Minibinder designs against a Tateyamaria DUF4123 domain-containing protein

Target sequence: MSSSHTYGVIDLASAVDFRSPVVALSPPKGCSLLDEETYFDTLAVGPWLIDLDLCPDIGAVWRKEVRDRSCGYTVFTDLALADLRRHLRKFALAELEDAPKPVFFRYFDARVIRTFLTGGFTDAQRAQFLAPFDGLEVAAADGTGTQYFEPDAAPVSAVAQGG

Starting binder, 69 residues: MLKLPGKMEHVEREFQDGDISFRVTRFVNDNGKPFLVVEGTRDGRTVEVVIALDDNMPAVVKLIRLLLR

The site centred on two target strands, L93–L96 and the stretch around F104, which paired backbone to backbone with the binder's first and fifth strands. Between them, target L96 and F116 formed a nonpolar patch. The binder's loop at 52–55 lay against target R111 and R114, and its helix reached target Y39, D41, T42 and F108. All structures here were predicted, and every binding outcome was computed from them rather than measured.

Changes always refer to the binder. Each design was compared with the parent sequence, meaning the best one up to that point.

Design 1. In our computational screen, L4→K + F27→W was predicted to weaken binding sharply. In the parent, L4 on the first strand had lain against target A94, L96 and F116, and F27 on the third had also met L96. The variant could not be placed reliably, so its contacts were unknown. A charge in this nonpolar patch was a plausible cause, though the bulkier tryptophan could have contributed.

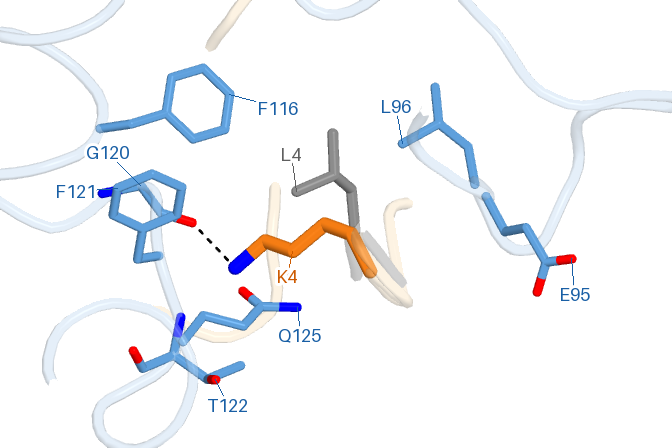
L4→K beside target E95, L96, F116 and F121, with the old side chain gray, the new one orange and target residues blue. These views use one predicted model apiece and draw its polar contacts as dashes; some don't hold up in repeat predictions, and the text doesn't count them.

Design 2. Once M1→L + L67→Q was adopted, the binder was predicted to hold the target more tightly. Leucine at the N-terminus kept methionine's contacts with target L93, A94, E95 and P102. On the helix, Q67 retained target F104 but drew away from Y39, while binder A59 and V60 gained contact with target S14 and R106. The helix may have settled differently, but neither change was tested alone. This became the parent sequence.

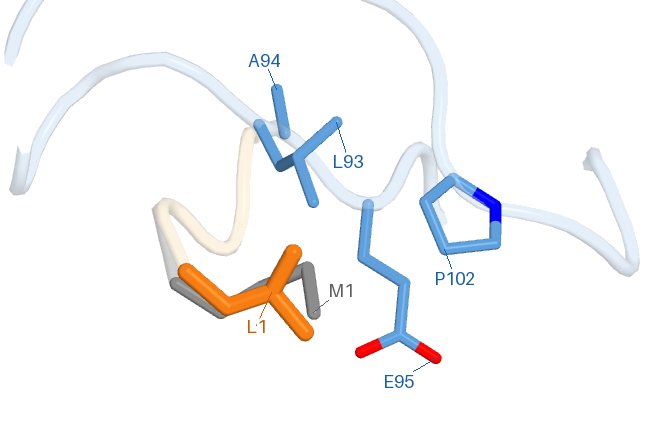
M1→L beside target L93, A94, E95 and P102.

Design 3. With I51→S + N56→K, the binder was expected to bind more loosely. I51, on the fifth strand, had only grazed target R106 and V112, and serine stayed similarly marginal. Loop residue N56 had made little contact, whereas lysine pressed against target R111, putting like charges together. That repulsion may have contributed, along with binder A59 leaving target A13 and S14. The parent was kept.

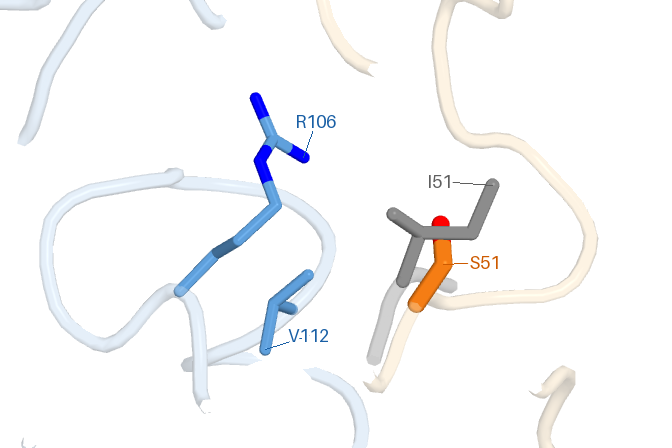
I51→S near target R106 and V112.

Design 4. Within the binder, K7→N + A59→F greatly decreased predicted affinity. K7, on the second strand, had no lasting target contact, and asparagine only brushed target D98. On the helix, phenylalanine met target A13 and S14 as alanine had, but binder V60 lost target R106 and binder V47 lost target F104. The large ring may have displaced the helix without finding new partners.

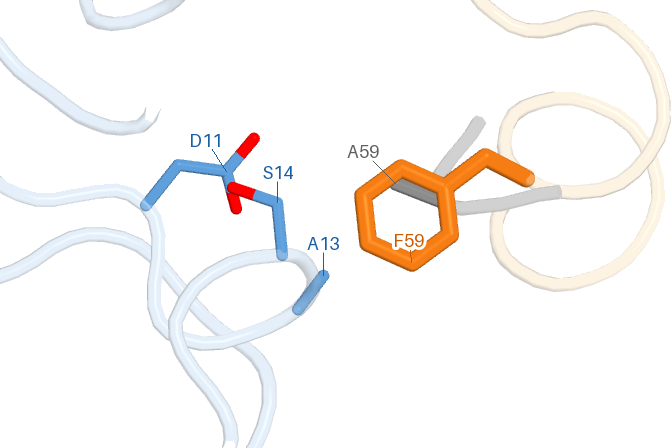
A59→F beside target D11, A13 and S14.

Design 5. Owing to F27→E, the modelled complex weakened. The ring had rested on target L96; glutamate gave up that contact and sat near the like-charged target D98. A new salt bridge from binder K3 to target E95 did not compensate. As a lone change, this suggested that position 27 was better served by nonpolar contact than by an acid.

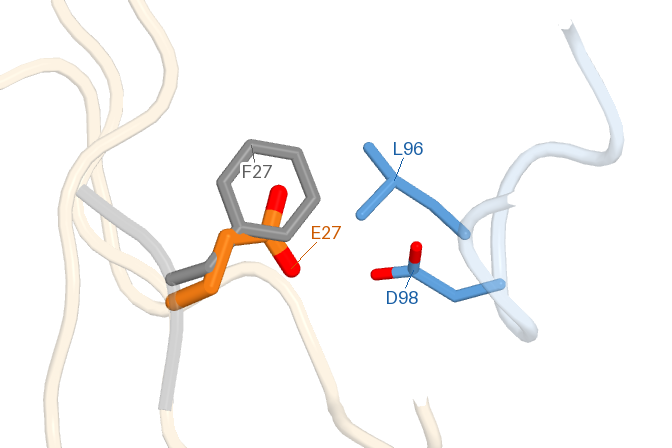
F27→E near target L96 and D98.

Design 6. Our screen predicted that L1→M + E48→D would strengthen binding. Restoring methionine left the N-terminal contacts as they were. On the fifth strand, D48 kept its contact with target V103 and its backbone pairing with F104, and added a salt bridge to target K101. Binder E39 also bridged to that lysine. The shorter acid plausibly suited K101 better, although its effect was not isolated. This became the parent sequence.

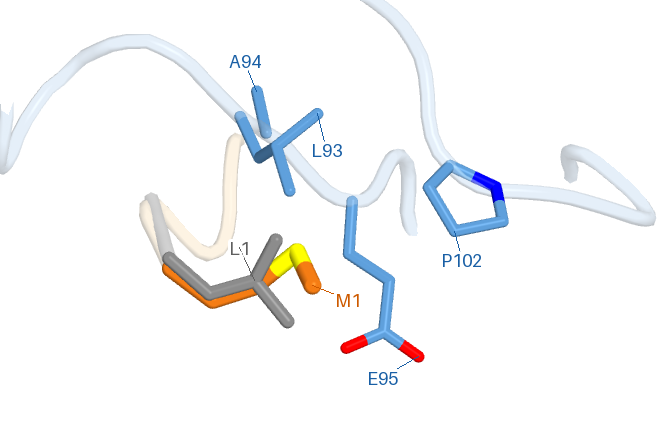
L1→M beside target L93, A94, E95 and P102.

Design 7. With K3→S in place, the binder was predicted to grip the target more loosely. Both residues hydrogen-bonded to target Q125 through the first strand's backbone, so the direct contact did not explain the result. Elsewhere, binder M1, T46 and L66 lost contacts with target P102, K101 and V45, respectively. Lysine's charge may have been useful near target E95, but the parent showed no steady bridge there.

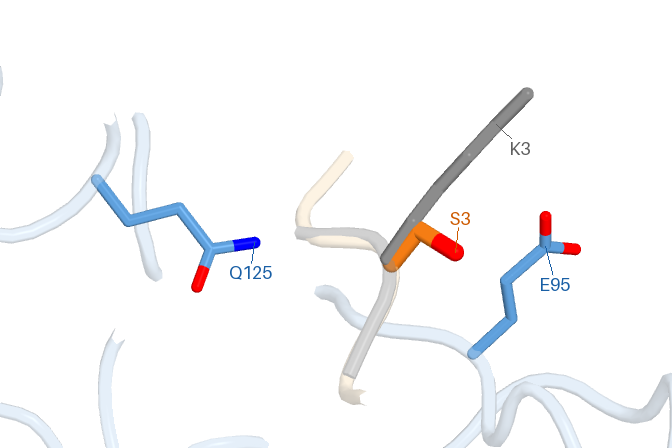
K3→S near target E95 and Q125.

Design 8. As for F35→L + E39→I, both on the fourth strand, predicted binding was much looser. F35 had spanned target L96 and F116, while leucine reached only F116. Isoleucine removed the salt bridge to target K101 and found no other partner. Binder K33 also slipped from target T118 and G120. Nonpolar coverage and charge pairing were lost together, so their shares could not be separated.

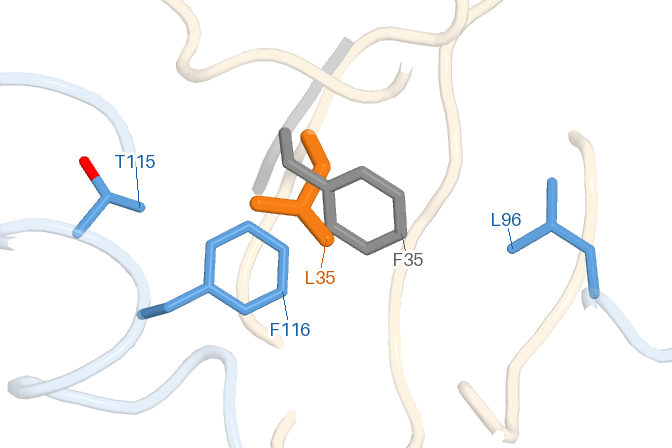
F35→L beside target L96, T115 and F116.

Design 9. The F27→S + A59→N change greatly reduced the binder's computed affinity. Serine lost the ring's contact with target L96, echoing design 5. On the helix, A59 had fitted against target A13, whereas asparagine merely skimmed S14, and binder V60 lost target R106. Both changes traded a nonpolar contact for a polar group with no evident partner, which probably accounted for the drop.

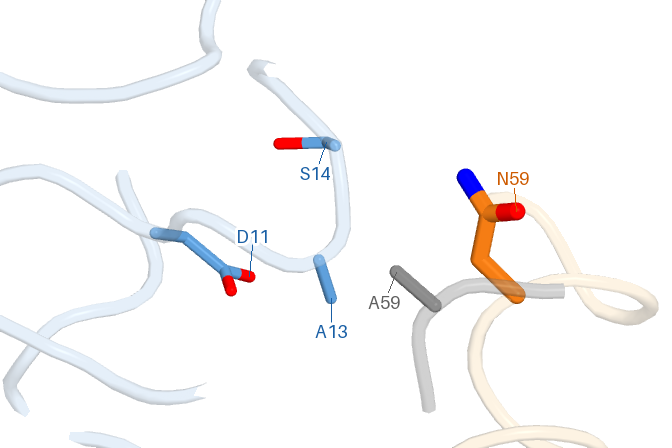
A59→N near target D11, A13 and S14.

Design 10. Owing to G6→R + L66→Q, the complex was predicted to weaken considerably. Loop residue G6 had hardly met target E97 and D98; arginine lay along E97 without forming a salt bridge, and neighbouring P5 lost target T122. On the helix, L66 had contacted target T42 and V45, but glutamine kept only T42. Lost loop flexibility or poorer nonpolar contact could each have been responsible.

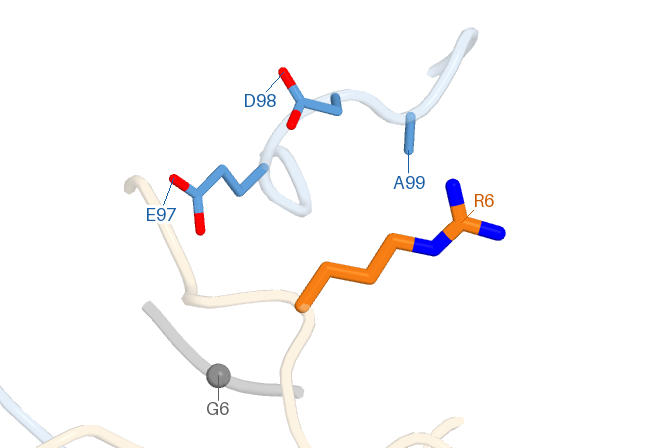
G6→R beside target E97, D98 and A99.

Design 11. In the screen, Q67→I + R69→M was predicted to weaken binding severely. Isoleucine made firmer contact with target F104 than glutamine had in this parent. However, the C-terminal R69 had formed a salt bridge with target D41, lain against Y39 and hydrogen-bonded to the T38 backbone, and methionine did none of this. Releasing the end of the helix seemed the likelier cause.

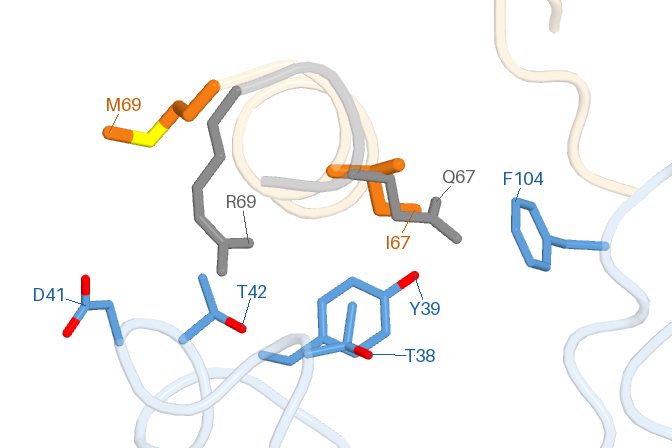
Q67→I + R69→M near target T38, Y39, D41, T42 and F104.

Design 12. Once M1→I + N56→F was introduced, the binder was expected to bind less tightly. Isoleucine kept target L93, A94 and E95 but missed P102. In the loop, phenylalanine remained as peripheral to target S14 and R111 as asparagine had been, so the added ring bought little contact. Binder A59 and V60 lost target A13 and R106, and binder D30 approached the like-charged target E97. No single cause stood out.

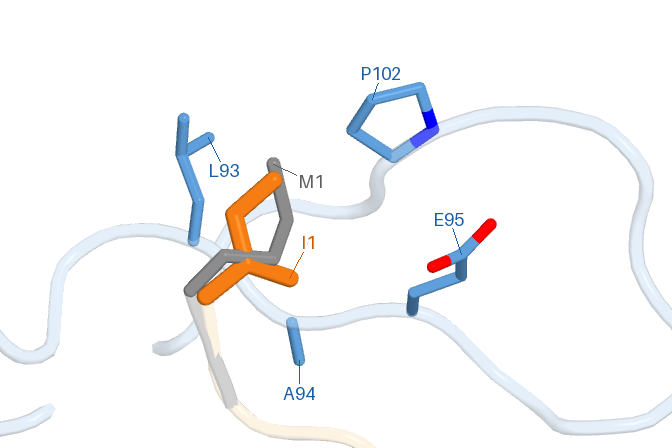
M1→I beside target L93, A94, E95 and P102.

Design 13. For K3→Q + A52→W, the prediction was far looser binding. K3 had bonded to target Q125 through its backbone, and the small loop residue A52 had nestled against target R111 and V112. No dependable arrangement emerged for the variant. Tryptophan may have been too large for that space, though design 7 indicated that replacing K3 could carry its own cost.

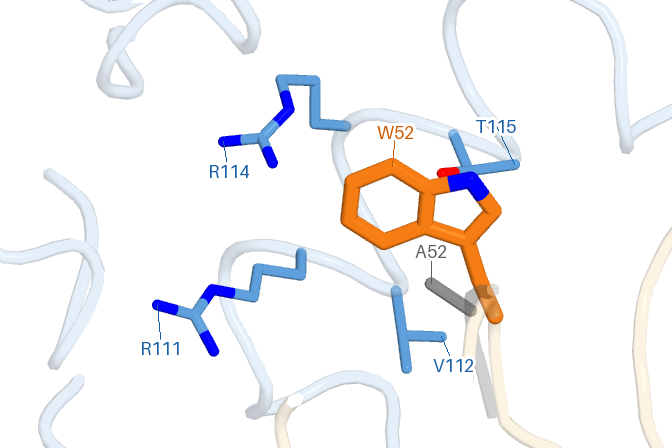
A52→W near target R111, V112, R114 and T115.

Design 14. Within the binder, L4→V + F35→Y left predicted affinity about the same. Valine kept target F116 and extended the backbone pairing from target E95 to E97, but lost A94 and L96. Tyrosine likewise kept F116 and lost L96. A salt bridge between binder K3 and target E95 may have offset these losses. Losing L96 contact at position 35 was therefore not always costly, which qualified design 8. The parent was retained.

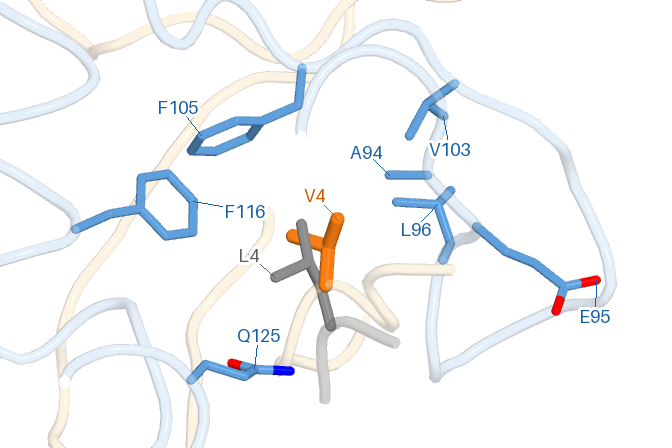
L4→V near target A94, E95, L96 and F116.

Design 15. With L2→K + R69→H, the modelled complex weakened. L2 had sat among target F91, A94, F105, F121 and Q125, pairing its backbone with L93 and E95. Lysine left that largely aromatic pocket for a salt bridge with target E95, while binder M1 shifted over to F91 and F105, suggesting that the pocket favored a nonpolar occupant. Histidine lost arginine's hold on target T38, Y39 and D41, as methionine had in design 11.

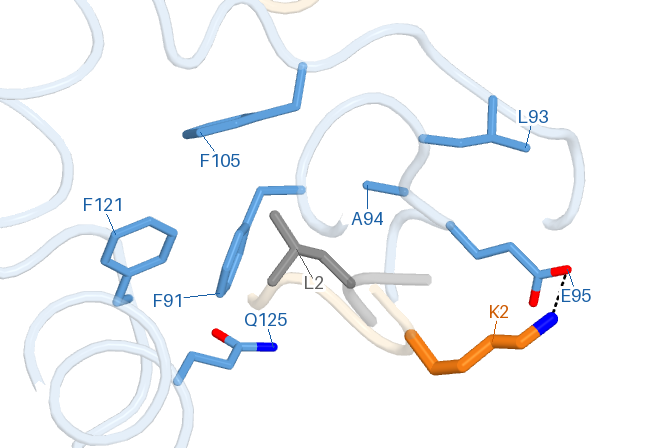
L2→K near target F91, E95, F105 and F121.

Design 16. Our screen predicted that L4→Y + L63→M would weaken binding. Tyrosine kept target L96 and F116, lost A94 and reached F121 and Q125, while binder L2 lost F121. The ring may thus have taken over its neighbour's contact instead of adding one. On the helix, methionine left target F108 for target L34, another possible source of the decline.

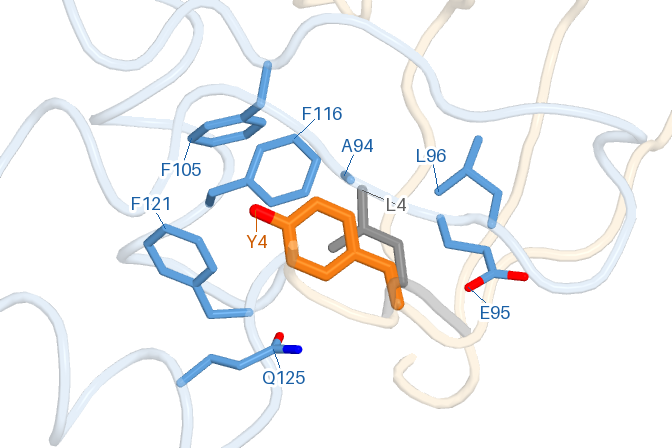
L4→Y beside target L96, F116, F121 and Q125.

Design 17. Once D54→W + D55→I was made, the binder was predicted to bind far more loosely. D54 had formed a salt bridge with target R114 and a backbone hydrogen bond to R111. D55 had sat near the like-charged target D109, but any relief from removing it was evidently insufficient. The variant's position on the target was too uncertain to interpret. Stripping both acids from a loop facing arginines was a plausible cause, as was the added bulk.

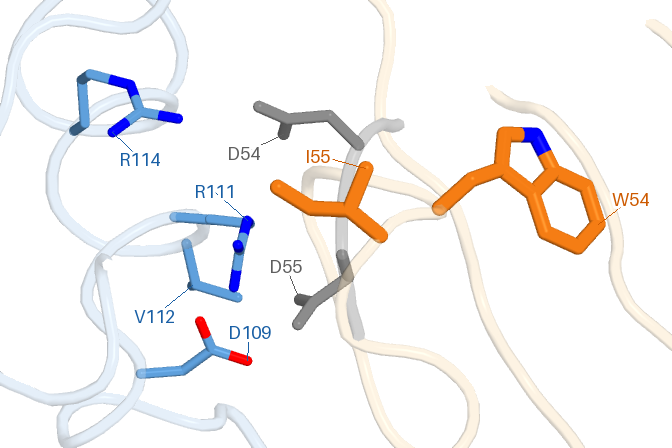
D54→W + D55→I near target D109, R111, V112 and R114, with the variant laid onto the earlier design's pose.

Design 18. As for L63→F, the binder was predicted to bind more tightly. Leucine on the helix had contacted only target F108, whereas phenylalanine also reached F104 and R106. A broad, flat ring suits aromatic neighbours and an arginine side chain, so it probably filled this surface better. The gain came from this change alone, despite small contact losses elsewhere, and it became the parent sequence.

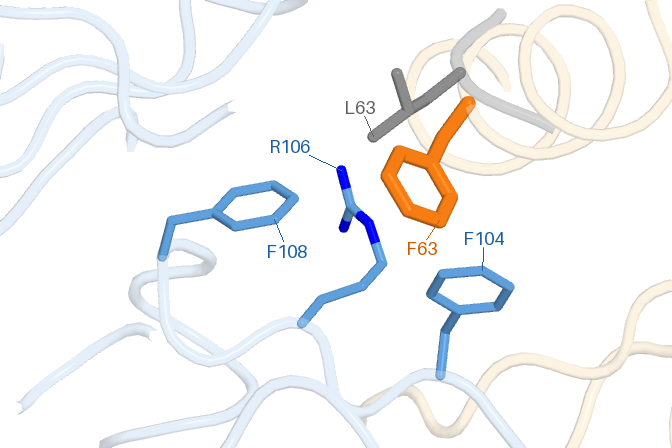
L63→F beside target F104, R106 and F108.

Design 19. The P5→I + E39→Q change made little difference to computed affinity. In the loop, isoleucine exchanged proline's contact with target T122 for one with E97. Glutamine lost the salt bridge to target K101. That bridge appeared dispensable here, perhaps because binder D48 also served K101, although compensation from I5 could not be excluded. The parent was kept.

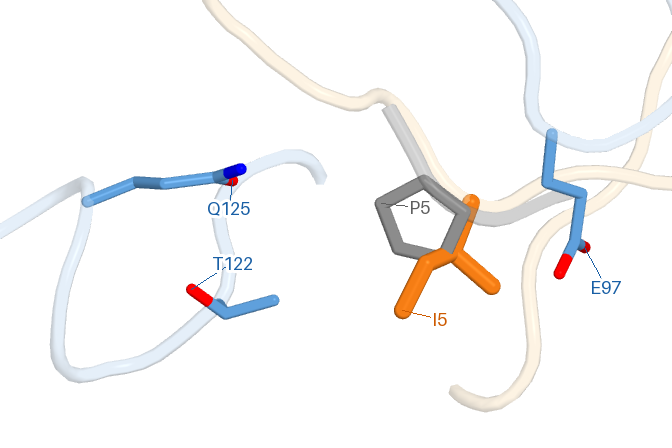
P5→I near target E97, T122 and Q125.

The best overall was design 18, carrying E48→D + L63→F + L67→Q relative to the start. It was predicted to bind far better than the starting binder, and its interface was modelled with confidence.

Final sequence: MLKLPGKMEHVEREFQDGDISFRVTRFVNDNGKPFLVVEGTRDGRTVDVVIALDDNMPAVVKFIRLQLR

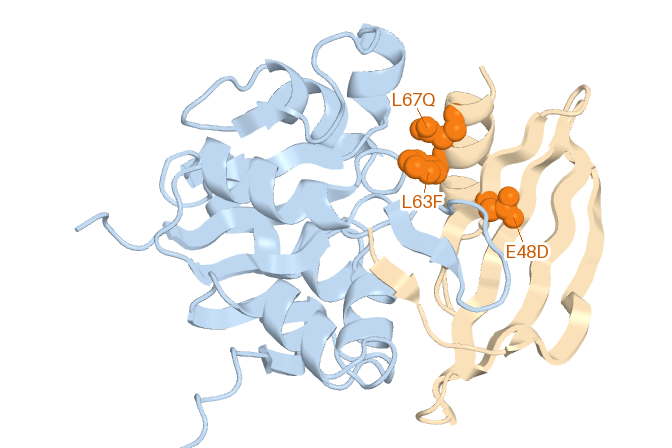
The final complex, with the target pale blue, the binder pale orange and side chains that differ from the start as orange spheres.

The predictions favored a binder that paired its first strand with target L93–E97 and its fifth with target F104, backed by well-fitted nonpolar side chains. These included leucine at 2 in the pocket of target F91, F105 and F121, a medium aliphatic residue at 4 and aromatic rings at 27 and 35 around target L96 and F116. Phenylalanine at 63, across target F104, R106 and F108, was the only improvement traced to a single change.

Around that core, the models favored aspartate at 48 for target K101, an acid at 54 for target R114, arginine at 69 for target D41, and lysine over serine at 3. Small residues at 52 and 59, glycine at 6, leucine at 66 and glutamine at 67 also belonged to the preferred sequence, though most of these preferences rested on paired changes. Positions 5 and 39 appeared more tolerant. The predictions argued against charges at 2, 4 or 27, a positive residue at 56 beside target R111, and bulky rings at 52 or 59.